# Shaping a nanobody against a DUF3298 protein

The target is a DUF3298 domain-containing protein from Pseudomonas plecoglossicida.

Target sequence: MKITKADIEGDFLNVVAEGYFFGHGAGSAANRVISVNLNLKTGEPVEFKDLFRAGYIKPINQLTASRLSSQIPDHWFETVTDDQCYYFDSSYLNLCFSEYGVASGANGNVTVSIKIKDLRGFVSLNGPLAFAF

Starting nanobody (VHH): QVQLVESGGGLVQAGGSLRLSCAASGSISSILYMGWYRQAPGKERELVAAIFSTGRLMYYADSVKGRFTISRDNAKNTVYLQMNSLKPEDTAVYYCAAYDYAIRLRYWGQGTQVTVSS

Here is the predicted structure of the unmutated complex.
């Protein structure tokens, strides 16, 4: 795994790593993407669910599917999870999907970018994205 | 499973130096970063320094930047914290931590006491 992104926004660190992963029992390597997201004050991990208020999955799924349909019409995205791979900067929340996660292997790893301002009403007021509101 | 063993703590006069070591063993192929946390009496635990295994990215808390250096010996699977220009406010129990990205779990050492006398 190789670090491909590392950004600090406020008190939060986002690290993205990518590389081929050979799983036990799997006959082939697949490209993988992971993130580590830290609160720098406490050193504690920040999960995707911690960005949002309760009930966030449905509206985030709708935004994600809309963005994916525009760039990859043949995608098979169903839902984000509480531990979704992500990183953000001052303007965008970016969701990362490993190869085969939401589309065919021809697409490699896939990133879906959502303007943070489009998340008004969904973000946690005590979370890492509150700075934008 | 990952096991972390800290060493190198002790008593030192202000202005002095110590080097902490953290040896990692077990299933370490999925460790993304290792770091040092500290907890002083009556205070919250805080991240002091971290080193990421790929890309050589390092983080330091503002209170230790310029004084502390984190490093790694890949052959020994050991992370070091070189602590220079020590101050009484650096007195704490120092904990090694390692993050396994495959199972999303952070492992902890037992801690080593650092005491800085004035």
């Amino acid at each position: 795994m190789k670090i491909t992104k590392a950004d600090i926004e406020g008190d939060f660190l986002n690290v993205v790593a990518e590389g081929y992963f050979f799983g036990h029992g799997a006959g082939s390597a697949a490209n993988r993407v992971i993130s580590v997201n830290l609160n720098l004050k406490t050193g504690e991990p920040v999960e995707f669910k911690d960005l949002f208020r309760a009930g966030y999955i449905k509206p985030i799924n709708q935004l994600t599917a809309s963005r994916l349909s525009s760039q990859i019409p043949d995608h098979w995205f169903e839902t984000v999870t509480d531990d979704q791979c992500y990183y953000f900067d001052s303007s965008y929340l970016n969701l990362c999907f490993s190869e085969y996660g939401v589309a065919s292997g021809a697409n490699g790893n896939v990133t879906v970018s959502i303007k943070i301002k489009d998340l008004r009403g969904f973000v946690s007021l005590n979370g890492p994205l509150a700075f934008a509101f | 499973q990952v096991q972390l063993v800290e060493s190198g703590g002790g008593l030192v006069q202000a202005g002095g130096s110590l080097r902490l070591s953290c040896a990692a063993s077990g299933s370490i192929s999925s460790i993304l970063y290792m770091g040092w946390y500290r907890q002083a009496p009556g205070k919250e635990r805080e991240l002091v320094a971290a080193i990421f295994s790929t890309g050589r990215l390092m983080y330091y808390a503002d209170s230790v930047k310029g004084r502390f250096t984190i490093s790694r010996d890949n052959a020994k699977n050991t992370v070091y914290l070189q602590m220079n220009s020590l101050k009484p406010e650096d007195t704490a129990v120092y904990y090694c931590a390692a993050y396994d990205y495959a199972i999303r779990l952070r492992y902890w050492g037992q801690g080593t006491q650092v005491t800085v006398s004035s």

Numbering runs sequentially along each chain and follows no antibody scheme. The site on the target consists mostly of strands bearing hydrophobic residues such as Ile3, Ile8, Leu13, Val15, Val36 and Leu38. It also takes in Met1 and a loop from Leu40 to Thr42, followed by Gly43, Glu44 and Pro45. The binder meets it with all three CDR loops and part of its framework.

All structures and outcomes here come from computation, and none was measured in the laboratory. Each mutant is built from, and compared with, the best design so far, called the incumbent.

## CDR1 and CDR2

The binder's Ile28, in CDR1, has no steady contact with the target. How is the thermodynamic favourability of binding affected by Ile28 to Leu?

It is predicted to be about the same, so the incumbent stays. Leucine makes no lasting contact either, which probably explains the tolerance. The pose does shift: among other changes, binder Tyr59 gains a hydrogen bond to target Asp11, and binder Arg106 loses its salt bridge to target Glu44.

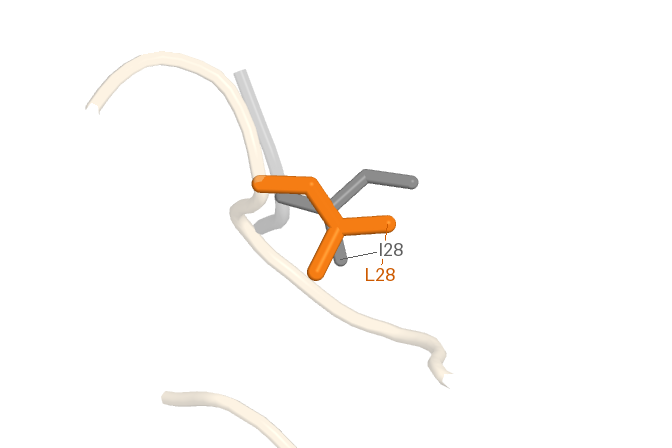
Ile28 to Leu, with the old binder laid onto the new pose: old side chains are gray, new ones orange and target residues blue, though none is near enough to draw here. These views use one predicted model apiece and draw its polar contacts as dashes; the text counts only contacts that most of the models share.

The binder's Leu32 touches target Val36, its Phe52 touches target Ile3, Leu13 and Val15, and its Tyr59 touches target Leu40. Would a mutant combining Leu32 to Tyr, Phe52 to Trp and Tyr59 to Trp outcompete the incumbent?

No, it is predicted to lose badly, and it cannot be placed reliably on the target. All three side chains grow, so crowding is plausible, but no single substitution can be blamed.

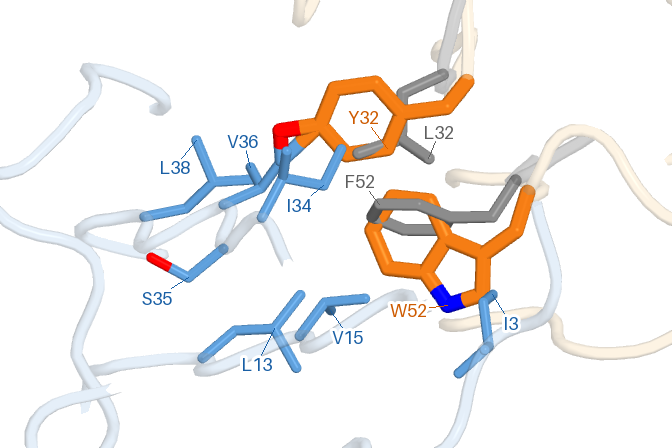
Phe52 to Trp and Leu32 to Tyr, with target residues including Ile3, Leu13, Val15 and Val36.

The binder's Phe52 lies against target Ile3, Leu13 and Val15. What's the predicted effect of Phe52 to Tyr on binding?

Positive, and strongly so: this mutant becomes the incumbent. Tyr52 rests on target Leu13 and Leu40. Binder Tyr33 and Tyr37 gain hydrogen bonds to the target backbone at Gly43 and Thr42 respectively, although Tyr37 stops packing against Gly43. The added hydroxyl has no evident bonding partner, so it may help by reseating the ring and, with it, the binder.

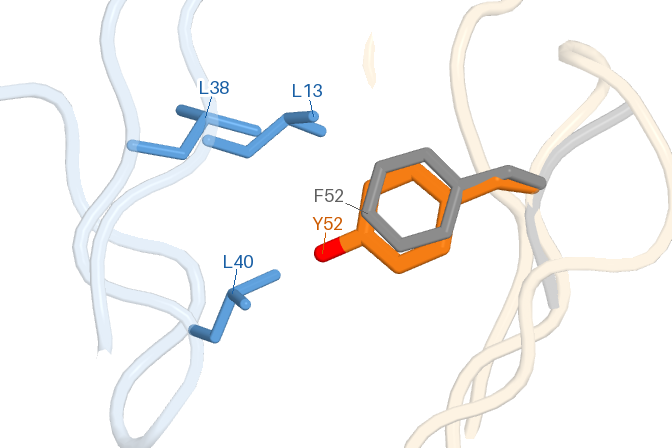
Phe52 to Tyr beside target Leu13, Leu38 and Leu40, with the old binder laid onto the new pose.

In CDR2, the binder's Leu57 nestles against target Ile8 and Leu13. How is the favourability of binding affected by Leu57 to Arg?

It is predicted to go down sharply. Arginine keeps target Ile8 but loses Leu13, and binder Leu47 parts from target Lys41. A charged tip probably suits this hydrophobic patch poorly.

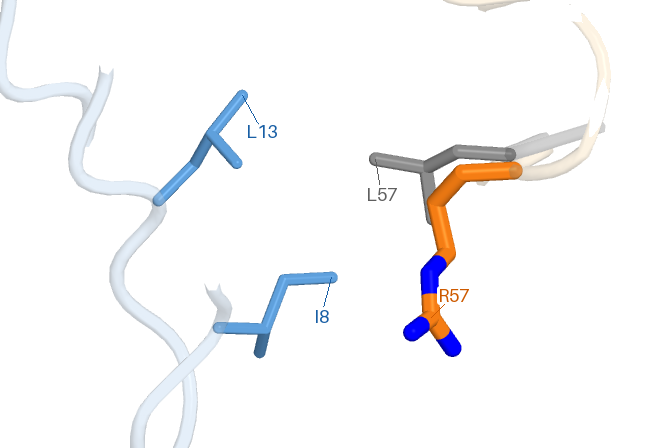
Leu57 to Arg beside target Ile8 and Leu13.

Would Leu57 to Glu, at the same binder position against target Ile8 and Leu13, outcompete the incumbent?

No, it is expected to lose. Glutamate likewise holds only Ile8, and binder Thr54 loses touch with target Ile3. Since either charge does harm, the likely cause is lost nonpolar packing.

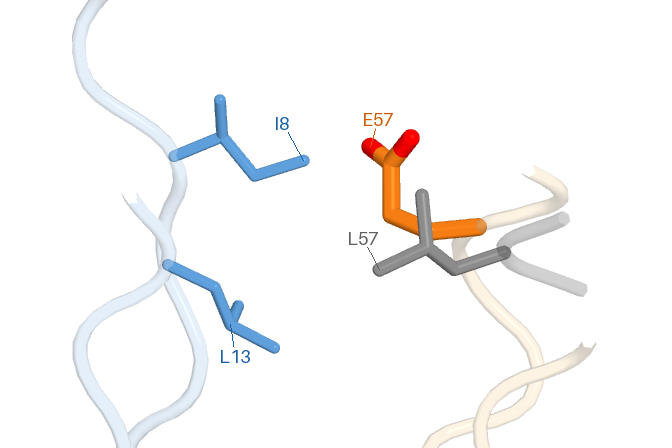
Leu57 to Glu beside target Ile8 and Leu13.

## CDR2 and CDR3 along the strands

The binder's Tyr59 lies on target Leu40 and Lys41, its Tyr99 meets target Val36, and its Arg104 hydrogen-bonds to the backbone of target Ser35. What's the predicted effect of Tyr59 to Asp, Tyr99 to Met and Arg104 to Asn together?

Negative, by a wide margin, and no dependable bound arrangement emerges. Removing two rings and a long hydrogen-bond donor may strip away too much, though their shares cannot be separated.

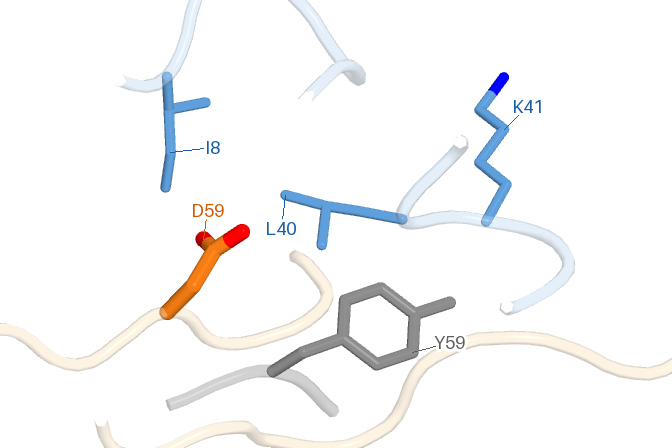
Tyr59 to Asp with target Ile8, Leu40 and Lys41.

How is the favourability of binding affected by Arg104 to Leu alone, at the binder position that bonds to target Ser35?

It falls steeply in the prediction. Leucine's side chain cannot donate a hydrogen bond and only grazes target Val36. Binder Leu47 and Leu57 also lose target Thr42 and Leu13 respectively, suggesting that the arginine steadies the wider interface.

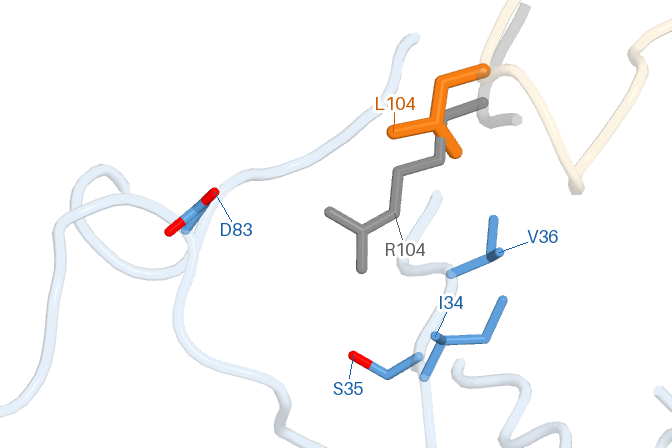
Arg104 to Leu with target Ile34, Ser35, Val36 and Asp83.

The binder's Tyr52 contacts target Leu13 and Leu40, its Tyr99 contacts target Val36, and its Ala102 just brushes target Ile34. Would a mutant with Tyr52 to Phe, Tyr99 to Phe and Ala102 to Ile outcompete the incumbent?

No, it is predicted to lose. Phe99 adds target Leu38 and Ile102 reaches target Met1, but Phe52 keeps only target Leu13. Despite some gains elsewhere, binder Tyr33 and Tyr37 lose the hydrogen bonds that arrived with Tyr52. That casts suspicion on the reversal at position 52 without isolating it.

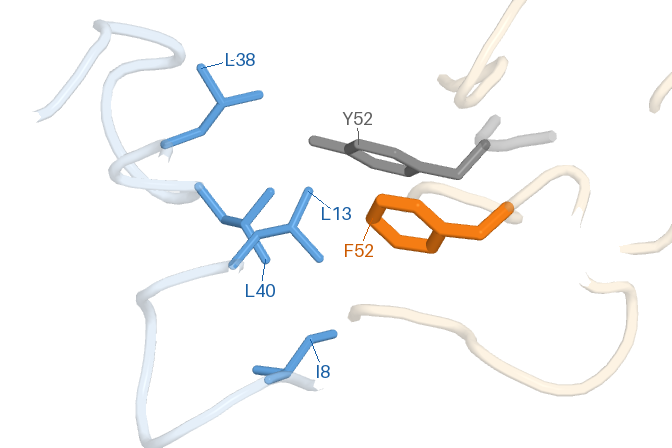
Tyr52 to Phe among target Ile8, Leu13, Leu38 and Leu40.

The binder's Thr54, in CDR2, sits against target Ile3 and Ala6. What's the predicted effect of Thr54 to Val on binding?

Positive, and Val54 joins Tyr52 in the incumbent. Valine touches the same target residues. It has nearly threonine's shape, with a methyl replacing the hydroxyl, so it probably avoids the cost of drawing a polar group out of water onto a nonpolar surface.

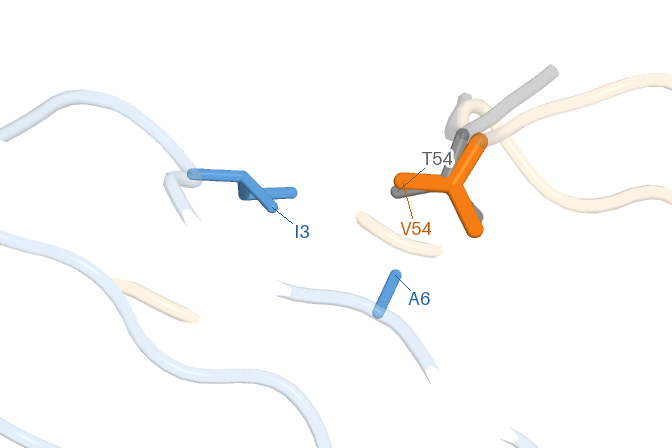
Thr54 to Val beside target Ile3 and Ala6.

## Across the hydrophobic face and its polar rim

In the incumbent, binder Leu32 leans on target Val15. How is the thermodynamic favourability of binding affected by Leu32 to Arg?

It is computed to drop a long way. The mutant's placement is too uncertain to reveal contacts, but burying a charge among hydrophobic side chains would probably be costly.

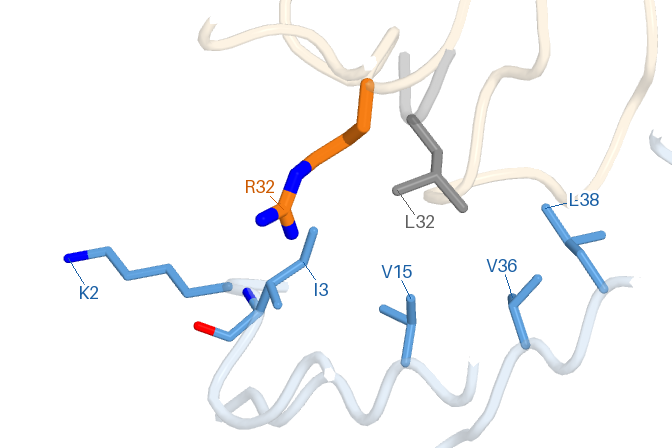
Leu32 to Arg, laid onto the earlier design's pose, near target Lys2, Ile3, Val15, Val36 and Leu38.

The binder's Tyr52 rests on target Leu13 and Leu40, and its Arg104 bonds to target Ser35. Its Arg106 hydrogen-bonds to the backbone of target Gly43 and forms a salt bridge with Glu44. Would Tyr52 to Arg, Arg104 to Asp and Arg106 to Met together outcompete the incumbent?

No, a heavy loss is predicted, with no trustworthy model of the complex. Aromatic packing and both arginine anchors go at once, and any of these losses could matter.

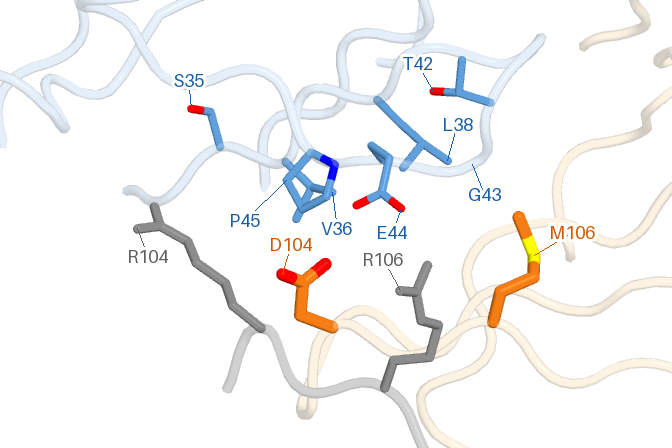
Arg104 to Asp and Arg106 to Met, with target residues including Ser35, Gly43 and Glu44.

## Around the target's amino terminus

The binder's Leu57 touches target Ile8 and Leu13, and its Ala102 skims target Ile34. Its Tyr101 hydrogen-bonds to the backbone of target Met1 while lying against Ile3, Ala17 and Val36. What's the predicted effect of Leu57 to Ile, Tyr101 to Val and Ala102 to Val?

Negative, and markedly so. Ile57 retains only target Ile8 and Val101 only target Val36, while Val102 meets target Met1. The replacements at 57 and 101 seem to lack the necessary reach, though neither is tested alone.

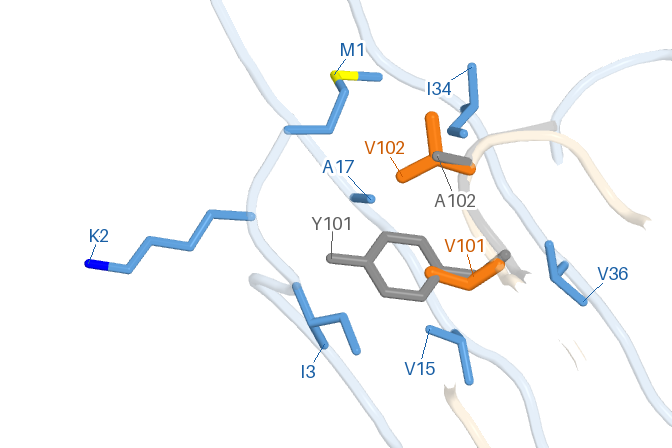
Tyr101 to Val and Ala102 to Val, with target residues including Met1, Ile3, Ala17 and Val36.

The binder's Val54 covers target Ile3 and Ala6, while its Tyr101 and Arg104 bond to the target backbone at Met1 and Ser35. How is the favourability of binding affected by Val54 to Ser, Tyr101 to Phe and Arg104 to Lys?

It is predicted to go down greatly. Ser54 has no stable contact, Phe101 touches target Ile3 and Ala17 without the hydrogen bond, and Lys104 scarcely reaches target Ser35. Binder Tyr37 also loses its bond to target Thr42. Several modest chemical changes may be adding up.

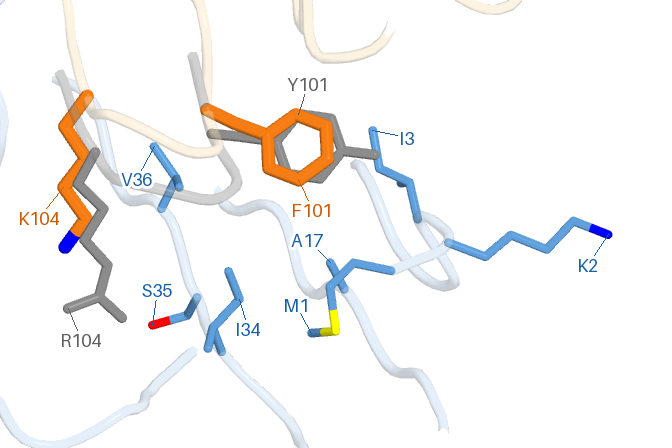
Tyr101 to Phe and Arg104 to Lys, with target residues including Met1, Ile3, Ala17 and Ser35.

Binder Tyr101 spans target Met1, Ile3, Ala17 and Val36. Would the Tyr101 to His mutant outcompete the incumbent?

No, it is expected to fall far behind, and its position on the target is unresolved. Histidine's smaller, more polar ring probably matches neither tyrosine's reach nor its hydrophobic surface.

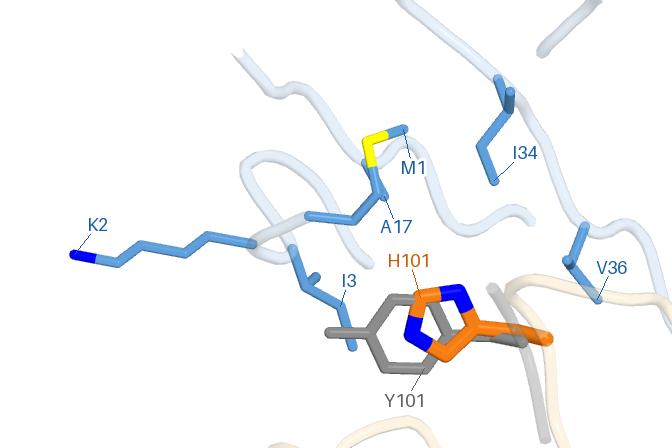
Tyr101 to His, laid onto the earlier design's pose, with target residues including Met1, Ile3, Ala17 and Val36.

## The CDR3 contacts and the CDR2 rings

The binder's Arg106 engages the backbone of target Gly43 and the charge of Glu44. What's the predicted effect of Arg106 to His on binding?

Neutral, so the incumbent keeps arginine. Histidine preserves the backbone hydrogen bond and rests against target Glu44 without a salt bridge. The ion pair therefore appears dispensable when these other contacts remain.

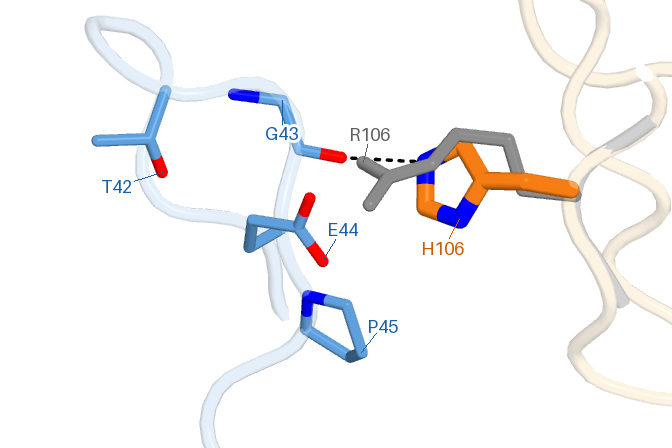
Arg106 to His beside target Thr42, Gly43, Glu44 and Pro45.

Binder Tyr101 bonds to target Met1 and touches Ile3, Ala17 and Val36. How is the favourability of binding affected by Tyr101 to Leu?

It is predicted to go down. Leucine holds target Ile3 and Val36 but loses Ala17 and the hydrogen bond. Its smaller setback compared with histidine suggests that hydrophobic bulk does part of tyrosine's job.

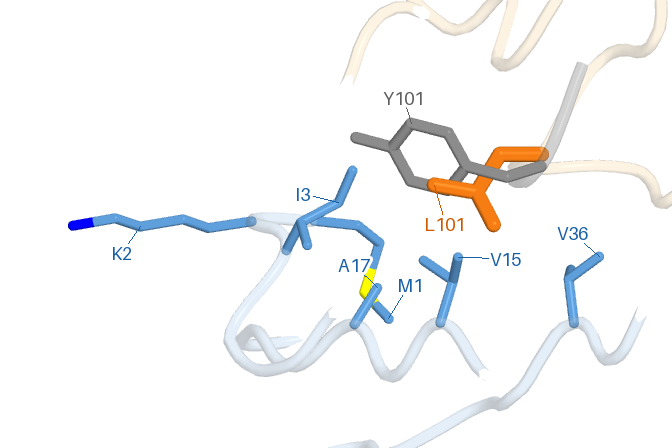
Tyr101 to Leu, with target residues including Met1, Ile3, Ala17 and Val36.

The binder's Tyr59 lies on target Leu40 and Lys41, its Tyr99 now touches target Val36 and Leu38, and its Arg106 engages target Gly43 and Glu44. Would a mutant with Tyr59 to Phe, Tyr99 to Phe and Arg106 to Lys outcompete the incumbent?

Yes, it is predicted to, and all three substitutions are carried forward. Phe59 keeps the same partners, Phe99 adds target Pro45, and Lys106 retains the salt bridge without the backbone bond. Shedding hydroxyls may suit rings that mainly supply packing, but the credit belongs to the combination.

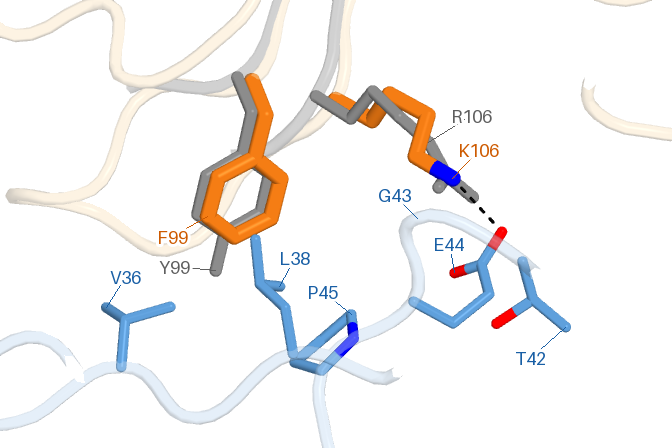
Tyr99 to Phe and Arg106 to Lys, with target residues including Val36, Leu38, Glu44 and Pro45.

The binder's Tyr52 now fits against target Leu13, Leu38 and Leu40. What's the predicted effect of Tyr52 to Trp on binding?

Negative, and strongly so. Tryptophan touches the same leucines, so the contacts do not explain the loss. Its larger ring system may fit them less comfortably.

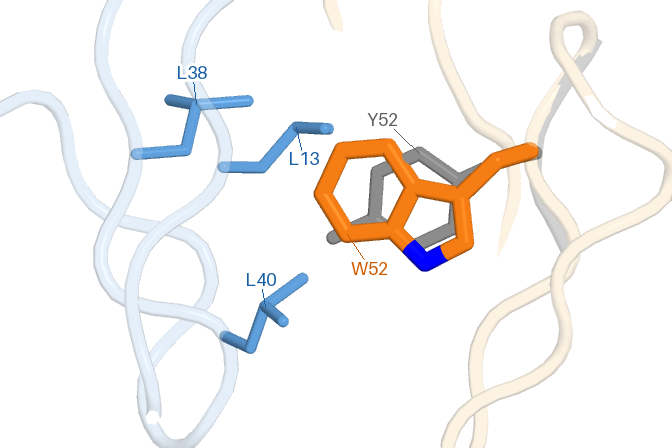
Tyr52 to Trp among target Leu13, Leu38 and Leu40.

## The whole interface

The best design carries Phe52 to Tyr, Thr54 to Val, Tyr59 to Phe, Tyr99 to Phe and Arg106 to Lys. It is predicted to bind far better than the starting nanobody, and its interface is modelled with confidence.

Final sequence: QVQLVESGGGLVQAGGSLRLSCAASGSISSILYMGWYRQAPGKERELVAAIYSVGRLMFYADSVKGRFTISRDNAKNTVYLQMNSLKPEDTAVYYCAAFDYAIRLKYWGQGTQVTVSS

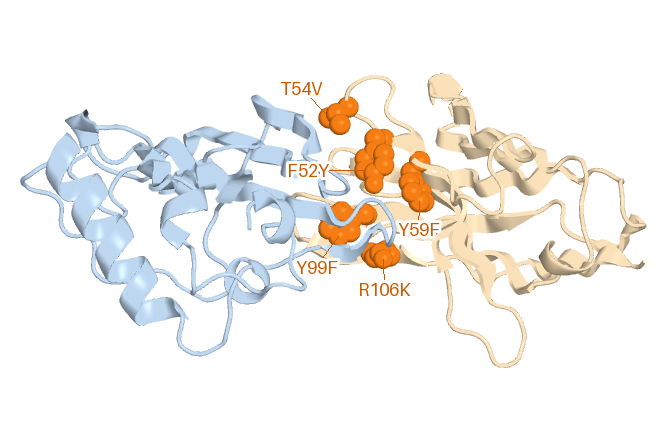
The whole final complex, with the target pale blue, the binder pale orange and side chains that differ from the start as orange spheres.

The predictions favour a binder that covers the target's hydrophobic strands with well-fitted, uncharged side chains. That means Leu32 against target Val15 and Leu38, Val54 against target Ile3 and Ala6, and Leu57 against target Ile8 and Leu13. At binder position 52, tyrosine far outdoes both phenylalanine and tryptophan. Phenylalanine serves at 59 and 99, though the gain appears only in combination with Lys106.

They also favour hydrogen bonds to the target's backbone: from binder Tyr101 to Met1, Arg104 to Ser35, Tyr33 to Gly43 and Tyr37 to Thr42. Binder position 101 appears to need both a hydrophobic ring and a hydroxyl, and 104 a long donor. Position 106 is more forgiving, accepting arginine, histidine or, in combination, lysine beside target Glu44.

For predicted binding, the substitutions to avoid are those that put charge at binder positions 32 or 57, enlarge the ring at 52, or give up the backbone bonds at 101 and 104.